Target, the response regulator MprA from Calidithermus (possibly one domain of it): MALILVVDDEASIRSFLRRTLSLYGHEVMVGETGLQAVEITAERCPDLMILDYNLPGLDGLEVLEAVARRCPSHKVLMLTGREDHEVEDRAVALGVGAFVQKPIDLNRLIALVDALLESP

Starting binder, a 117-residue nanobody: QVQLQESGGGLVEAGGSLRLSCLGSGLDKGYHVEGWFRQAPGKEREFVASIFWSSGGTNYADSVKGRFTISRDNAKNTVYLQMSSLKPEDTAVYYCAGFRRHEPSVWGQGTQVTVSS

Predicted structure:
């Protein structure tokens, strides 16, 4: 069981991930914006953050830096719209450990979530 | 215009140490995050280490944790990669990269590191 924060501005994505990850035994928090992600993590550090690349409000880079400062042990999985080495290079430098391309493949998502939560 | 220039590469024996430097110029404000990547012949470029400009927080690839240390000297606009306990597998061209909001990433020209057995 892990505490997972899902940040995505699409309600259908938030609902899907909350339901799915809860069925796999995780506690799930949700946020719609980068500012909400920063506010939520100020109160509770997640074990894993699932973060949409295309997020309204705060720059995704600022979100990653702010959360990493407050919660140095958390892991990050990024949701992306397409394969892009530039995006991946940036994200890895910011501490992102895995990527899932939309539309979300459930089996791949769960495998990556498990892998990130098992790593030290 | 923003430019990054690596230095400090060279030939070193296994178990040895090197310090790479990445000098930033033309930058009015620091990068959001700066880091090092490397590319060995016939392989894709891989992440090595990074440091956040504002907080100083660091990230490392698993393959270099405990052996490499990234640091920054704000007065000199320079990011360092201290490499210790070098292995032949660390042989690669090392690239410095800088990432900023709403701007393309900036890459240096690369500096060769060769670790002999």
């Amino acid at each position: 069981m892990a505490l997972i924060l899902v940040v995505d501005d699409e309600a259908s994505i938030r609902s899907f991930l909350r339901r799915t990850l809860s069925l796999y035994g995780h506690e799930v928090m949700v946020g719609e914006t980068g500012l909400q992600a920063v506010e939520i993590t100020a109160e509770r550090c997640p074990d894993l953050m699932i973060l949409d690349y295309n997020l309204p409000g705060l720059d995704g880079l600022e979100v990653l830096e702010a959360v990493a400062r407050r919660c140095p042990s958390h892991k990050v999985l990024m949701l992306t719209g397409r394969e892009d080495h530039e995006v991946e290079d940036r994200a890895v430098a910011l501490g992102v450990g895995a990527f899932v391309q939309k539309p979300i493949d459930l089996n791949r998502l769960i495998a990556l979530v498990d892998a990130l939560l098992e790593s030290p | 215009q923003v430019q990054l220039q690596e230095s400090g590469g060279g030939l070193v024996e296994a178990g040895g140490s090197l310090r790479l430097s990445c000098l930033g110029s033309g930058l009015d404000k620091g990068y959001h995050v700066e880091g090092w990547f490397r590319q060995a012949p016939g392989k894709e470029r891989e992440f090595v280490a990074s440091i956040f400009w504002s907080s100083g927080g660091t990230n490392y690839a698993d393959s270099v944790k405990g052996r490499f240390t990234i640091s920054r000297d704000n007065a000199k606009n320079t990011v360092y990669l201290q490499m210790s306990s070098l292995k032949p597998e660390d042989t690669a061209v090392y690239y410095c990269a800088g990432f900023r909001r709403h701007e393309p990433s900036v890459w240096g020209q690369g500096t060769q590191v060769t670790v002999s057995s």

The site is mostly helical, formed by target Glu62, Glu65, Ala68, Arg69, Glu86, Asp89, Arg90, Val92, Ala93 and Leu94, with Pro72 and Gly95 in loops. Numbering runs sequentially along each chain, without an antibody scheme. Every structure and binding outcome here is computed, not measured. Each trial makes swaps in the parent, the best binder design so far.

Trial 1, Phe52Leu/Asn59Asp/Glu103Ser — predicted effect: strongly unfavorable for binding. In the parent, Phe52 in CDR2 rests against target Glu65, Ala68 and Leu94, Asn59 hydrogen-bonds to the backbone of target Ala93, and the backbone of Glu103 in CDR3 bonds to target Arg90. The variant has no reliable pose. Aspartate lacks asparagine's hydrogen-bond donor, which may matter, but the swaps cannot be separated.

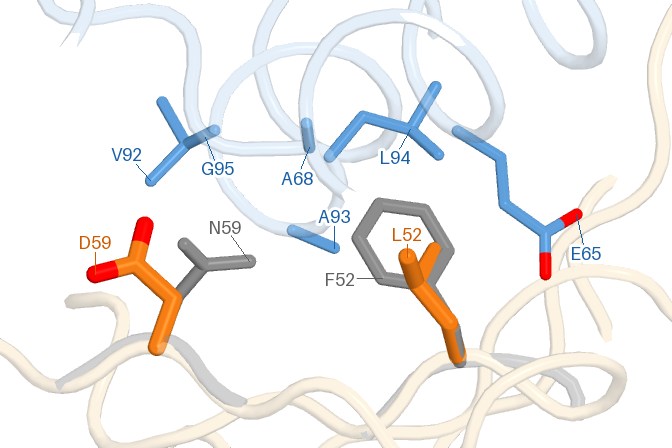
Phe52Leu/Asn59Asp laid onto the parent's pose near target Glu65, Ala93 and Leu94, with old side chains gray, new ones orange and target residues blue. In every panel, a dashed line is a polar contact in that particular model; the description keeps to bonds found in a majority of the models.

In trial 2, Ser50Leu/Ser105Asn makes the predicted interaction far weaker than the parent's. Ser50 in CDR2 sits against target Ala93 and bonds to its backbone, while Ser105 in CDR3 makes backbone and side-chain hydrogen bonds to target Glu86. No dependable pose emerges. Leucine has no hydroxyl, and either larger residue may crowd a close fit.

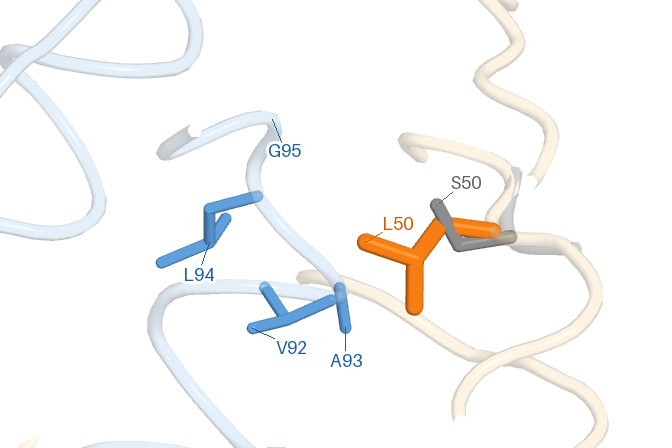
Ser50Leu laid onto the parent's pose beside target Val92, Ala93 and Leu94.

Trial 3's His32Leu/Ser50Thr/Pro104Ala variant is predicted to be a much worse binder than the parent. His32 in CDR1 hydrogen-bonds to target Glu65, which a leucine side chain cannot do. Threonine adds a methyl where Ser50 meets target Ala93, whereas Pro104 only grazes target Glu86 and Arg90. The new pose is too uncertain to assign blame.

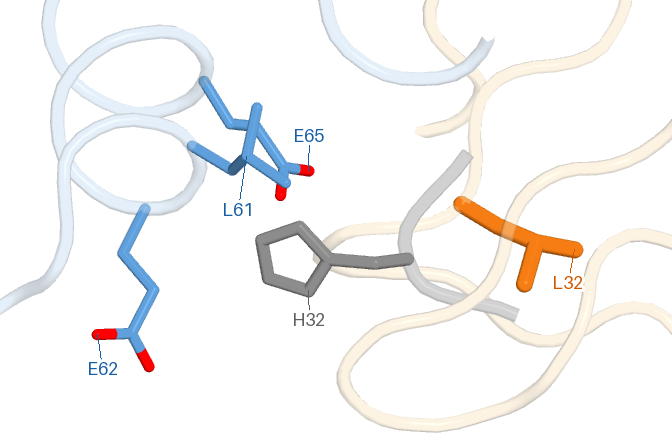
His32Leu near target Leu61, Glu62 and Glu65.

Asn59Gly/Arg101Lys/Pro104Arg, placed in the parent in trial 4, shifts predicted binding sharply for the worse. Glycine removes the side chain that bonds to target Ala93. Lysine keeps the charge of Arg101 in CDR3, which forms a salt bridge with target Glu62, but is shorter. Arginine at 104 may repel target Arg90. These remain guesses, since the complex cannot be placed with confidence.

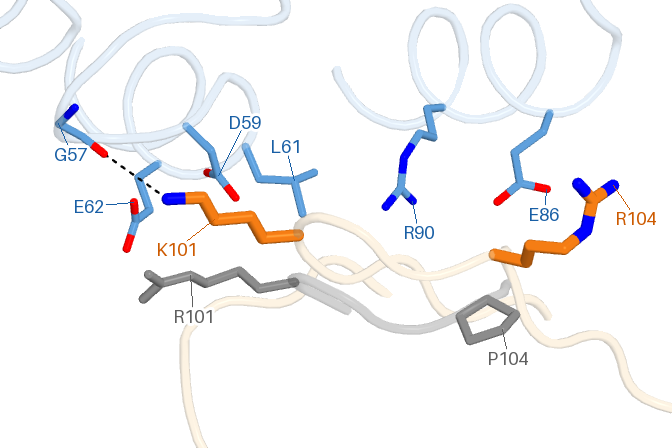
Arg101Lys/Pro104Arg near target Glu62, Glu86 and Arg90.

Trial 5, Gly30Ser/Glu103Ser — predicted effect: about neutral for binding. Position 30 in CDR1 makes no lasting contact either way. Ser103 keeps the bond to target Arg90, presumably because it comes from the binder's backbone. Binder His102 gains a hydrogen bond to target Glu62 without apparent benefit, and the parent stays.

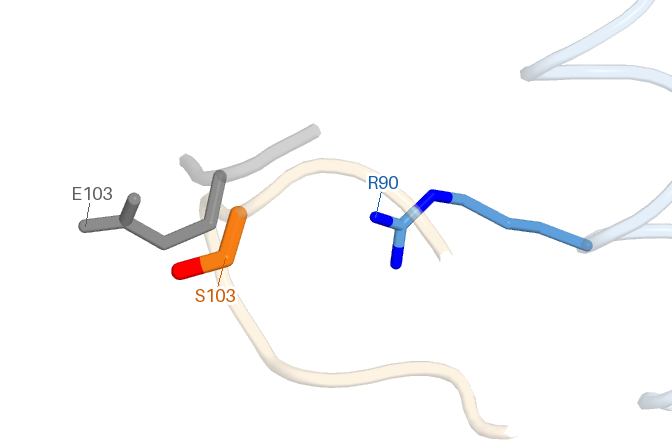
Glu103Ser beside target Arg90.

Relative to the parent, Phe52Ile/Phe99Leu/Arg101Met in trial 6 weakens the predicted interaction. Ile52 keeps only target Leu94. Phe99 in CDR3 spans target Asp89, Arg90 and Ala93, but leucine reaches just Arg90. Uncharged Met101 still touches target Glu62 but loses the salt bridge. These losses together probably outweigh a new bond from binder His102 to that glutamate.

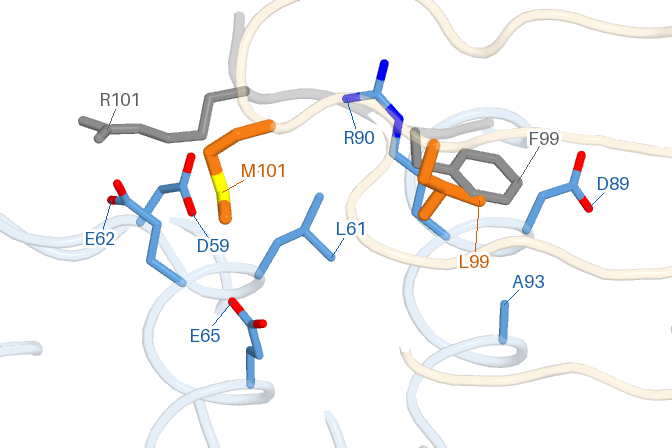
Arg101Met/Phe99Leu near target Glu62, Asp89, Arg90 and Ala93.

In trial 7, the Trp53His/Pro104Tyr variant is modelled as a worse binder than the parent. Neither residue at 53 in CDR2 touches the target consistently, and Tyr104 only brushes target Arg90. The contacts do not explain the drop; losing proline's constraint on CDR3 is one possibility.

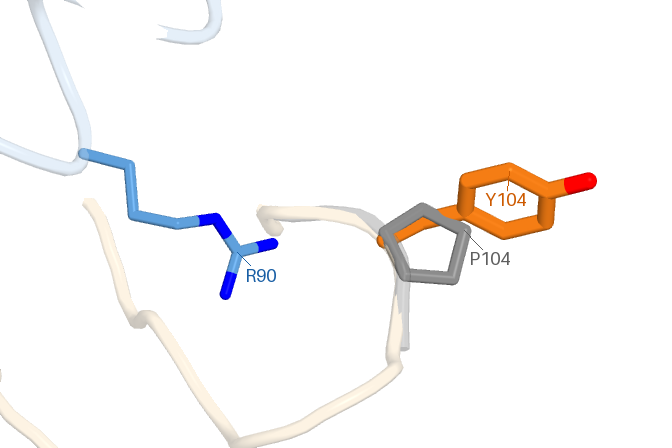
Pro104Tyr beside target Arg90, with the old binder laid onto the new pose.

Trial 8 puts Ser50Thr/Ser55Gly/Pro104Lys into the parent, and predicted binding falls steeply. Glycine removes the side chain of Ser55 in CDR2, which lies against target Arg69, and the pose becomes unreliable. Ser50Thr again appears in a poor variant, suggesting little room beside target Ala93, though both such variants also replace Pro104.

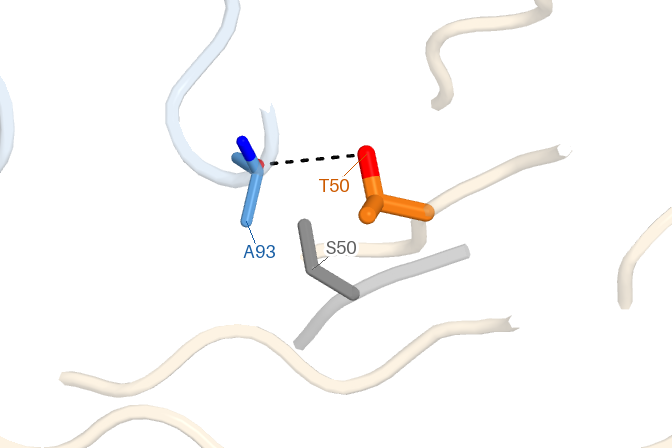
Ser50Thr beside target Ala93.

Trial 9, Gly30Ser/Trp53Leu/Ser55Asn — predicted effect: strongly unfavorable for binding. Of these positions, only 55 has a steady contact in the parent, with target Arg69. The variant yields no trustworthy pose, and the old contacts offer little explanation for so large a loss.

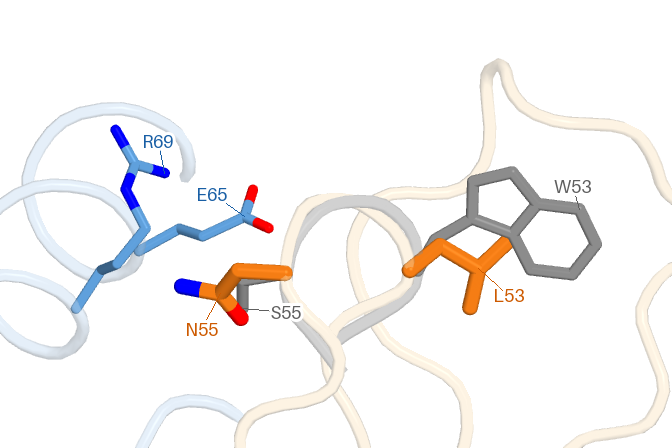
Ser55Asn/Trp53Leu laid onto the parent's pose near target Glu65 and Arg69.

Compared with the parent, His32Gln/Phe52Val/Ser55Asn in trial 10 makes the predicted interaction much weaker. All three positions face the target helix carrying Glu65, Ala68 and Arg69. Glutamine could still donate a hydrogen bond, but valine offers much less surface than phenylalanine. With no confident placement, the cause stays open.

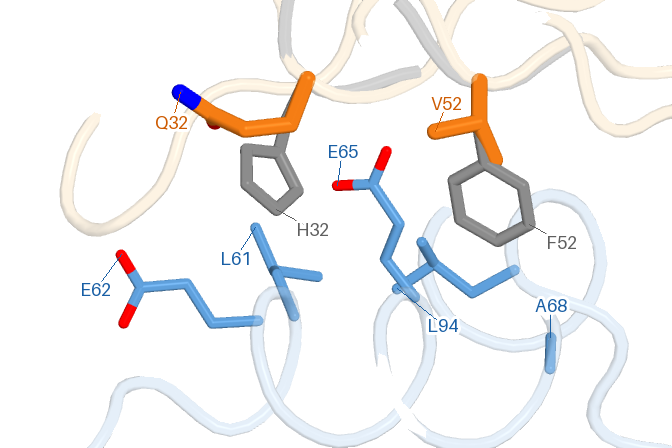
Phe52Val/His32Gln laid onto the parent's pose near target Glu65, Ala68 and Leu94.

Trial 11's His32Asn/Gly56Asp variant is predicted to be a better binder than the parent. Asn32 keeps the hydrogen bond to target Glu65 and now also packs against it, so a compact amide seems to suit that carboxylate. Position 56 in CDR2 makes no steady contact before or after, though it could affect loop shape. Both swaps carry forward.

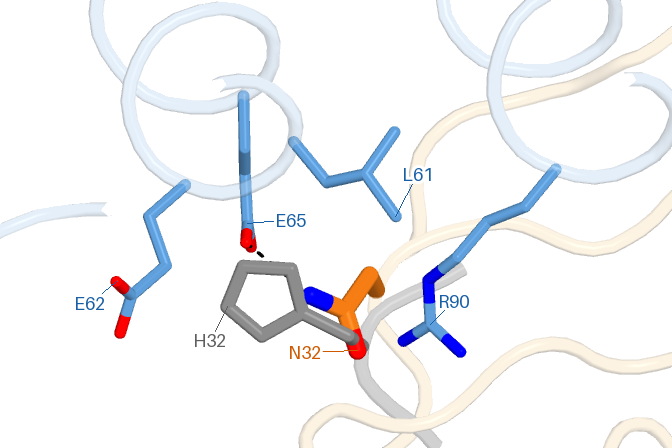
His32Asn near target Glu62, Glu65 and Arg90.

Phe52Ile/Ser55Asn/Gly57Phe, placed in this new parent in trial 12, shifts predicted binding favorably. Here Phe52 touches only target Leu94, and isoleucine preserves that contact. Asn55 reaches target Arg69, which Ser55 no longer does. Phe57 in CDR2 lays a ring across target Ala68, Arg69 and Pro72, where glycine had no lasting contact. Covering this patch plausibly helps, although no swap is isolated. All three are kept, including two seen earlier in poorer combinations.

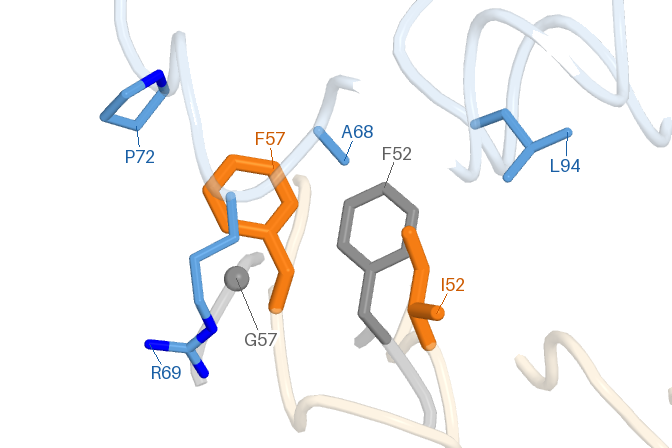
Phe52Ile/Gly57Phe near target Ala68, Arg69, Pro72 and Leu94.

Trial 13, Gly30Ser/Tyr31Phe/Glu103Arg — predicted effect: roughly neutral for binding. CDR1 positions 30 and 31 remain without stable contacts. Glu103 only skims target Glu86 in this parent, and arginine skims target Glu86 and Arg90. The charge reversal creates no firm interaction, and the parent is unchanged.

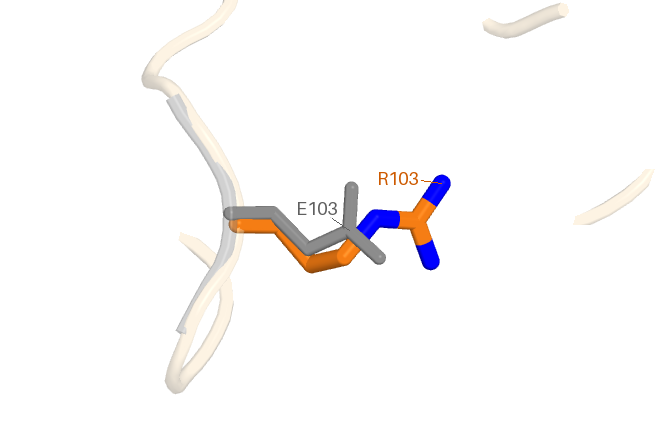
Glu103Arg, with no target residue close enough to be drawn.

Relative to the same parent, Tyr31Phe/Trp53Leu/Glu103Arg in trial 14 strengthens the predicted interaction. Arg103 now makes a backbone hydrogen bond to target Arg90, while positions 31 and 53 still have no steady contact. The variant differs from trial 13 only in keeping Gly30 and taking Leu53, so an indirect effect on the loops seems likely. It becomes the parent.

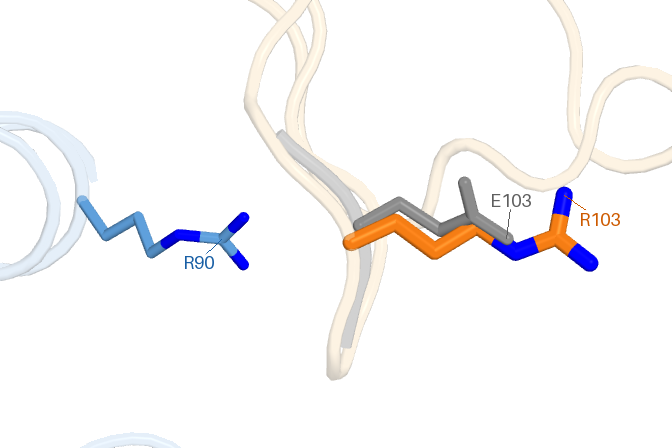
Glu103Arg beside target Arg90.

In trial 15, the Asn32Pro/Ser54Gln/Phe57Pro variant is computed to be a far worse binder than the parent. Proline cannot supply Asn32's hydrogen bond to target Glu65 or match Phe57's spread over target Ala68, Arg69 and Pro72, and it may distort both loops. Ser54 in CDR2 has only slight contact with target Glu65 to lose. No credible pose results.

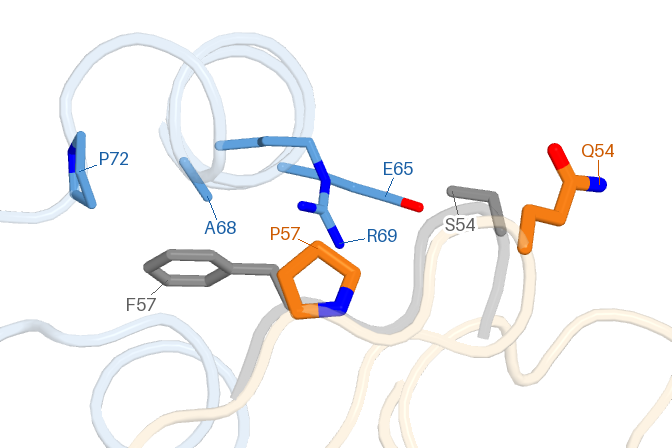
Phe57Pro/Ser54Gln laid onto the parent's pose near target Glu65, Ala68, Arg69 and Pro72.

Trial 16 introduces Ser50Asn/Phe57Ser/Asn59Pro into the parent, moving predicted binding far downward. It replaces both residues that bond to the backbone of target Ala93 and removes the ring covering target Ala68, Arg69 and Pro72. The pose is unresolved, and any of the three could be responsible.

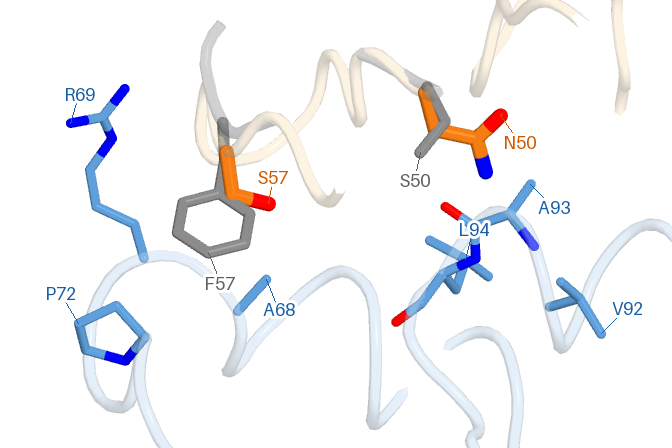
Ser50Asn/Phe57Ser laid onto the parent's pose near target Arg69, Pro72 and Ala93.

Trial 17, Ser54Ile/Phe57Pro — predicted effect: strongly unfavorable for binding. Pro57 holds none of phenylalanine's contacts, and the backbone bond from binder Asn55 to target Arg69 disappears. Ile54 picks up target Arg69 and binder Val33 meets target Ala93, but these gains apparently cannot replace what is lost.

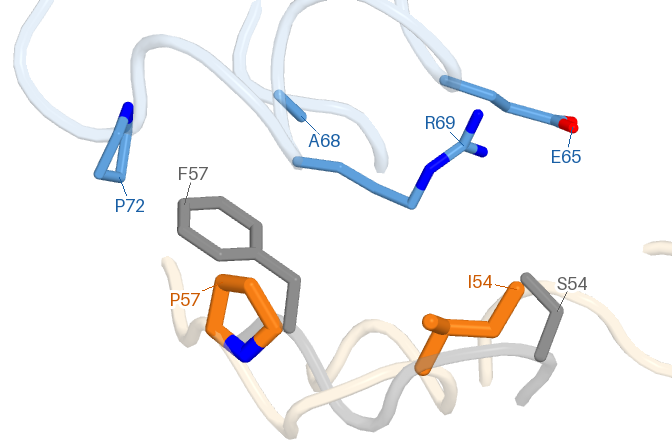
Phe57Pro/Ser54Ile near target Glu65, Ala68, Arg69 and Pro72.

Against the parent, Ile52Trp/Asp56Gly/Phe57Ile in trial 18 makes the predicted interaction weaker. Trp52 adds target Leu64 to Glu65 and Leu94, but Ile57 scarcely reaches target Ala68, and Gly56 loses a faint touch on target Arg69. Binder Asn55 and Asn59 lose their hydrogen bonds, and Asn32 its packing. New contacts from binder Val33 to target Ala93 and a salt bridge from Arg101 to target Glu62 do not seem to compensate.

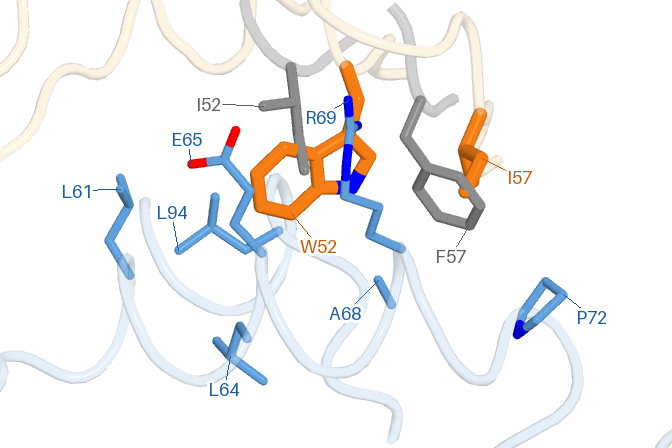
Ile52Trp/Phe57Ile near target Leu64, Glu65, Ala68 and Leu94.

Trial 19's Arg100Trp/Arg103Trp variant is predicted to be a much worse binder than the parent. Both CDR3 positions keep their backbone bonds to target Arg90. Elsewhere, binder Val33 gains target Ala93, while Asn55 loses its bond to target Arg69 and Phe57 its packing on that residue. The bulky rings may shift the binder, and losing two positive charges may hurt on this acidic surface.

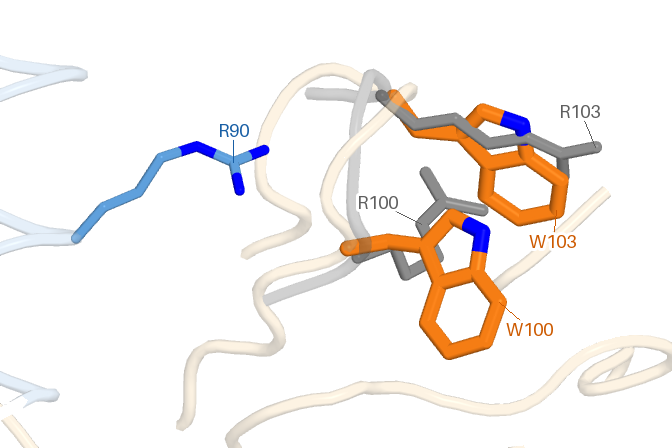
Arg103Trp/Arg100Trp beside target Arg90.

The best design is that of trial 14, carrying Tyr31Phe/His32Asn/Phe52Ile/Trp53Leu/Ser55Asn/Gly56Asp/Gly57Phe/Glu103Arg. It is predicted to bind far better than the start, with a confidently modelled interface.

Final sequence: QVQLQESGGGLVEAGGSLRLSCLGSGLDKGFNVEGWFRQAPGKEREFVASIILSNDFTNYADSVKGRFTISRDNAKNTVYLQMSSLKPEDTAVYYCAGFRRHRPSVWGQGTQVTVSS

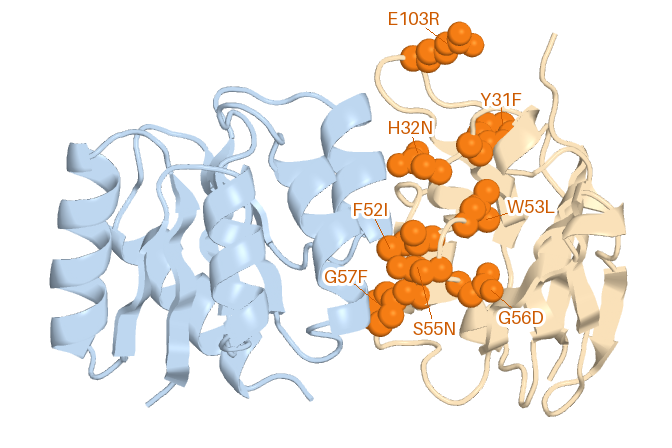
The whole final complex, target pale blue and binder pale orange, with side chains that differ from the start as orange spheres.

The predictions favor hydrophobic cover with well-placed polar anchors, though every trial combines swaps, so single-position preferences are inferences. Binder Phe57 supplies an aromatic face for target Ala68, Arg69 and Pro72, supported by Asn55's backbone bond to Arg69. Hydrophobic Val33 and Ile52 meet target Leu94, and Phe99 spans target Asp89, Arg90 and Ala93. The framework, never varied, adds Phe47 on target Val92 and Ala93, and Phe37, Trp107 and a salt bridge from Arg45 at target Asp89.

Among the polar anchors, the models favor small Ser50 and the amide of Asn59 at the backbone of target Ala93, Asn32 and positively charged Arg101 at target Glu65, and Ser105 at target Glu86. Binder positions 100 and 103 hold target Arg90 through their backbones, with arginine at both in the best design.

The predictions argue against enlarging Ser50, replacing Asn59 or Pro104, trading Phe57 for a smaller residue, and putting tryptophan at both 100 and 103. Every variant with one of these changes is predicted to bind worse than its parent.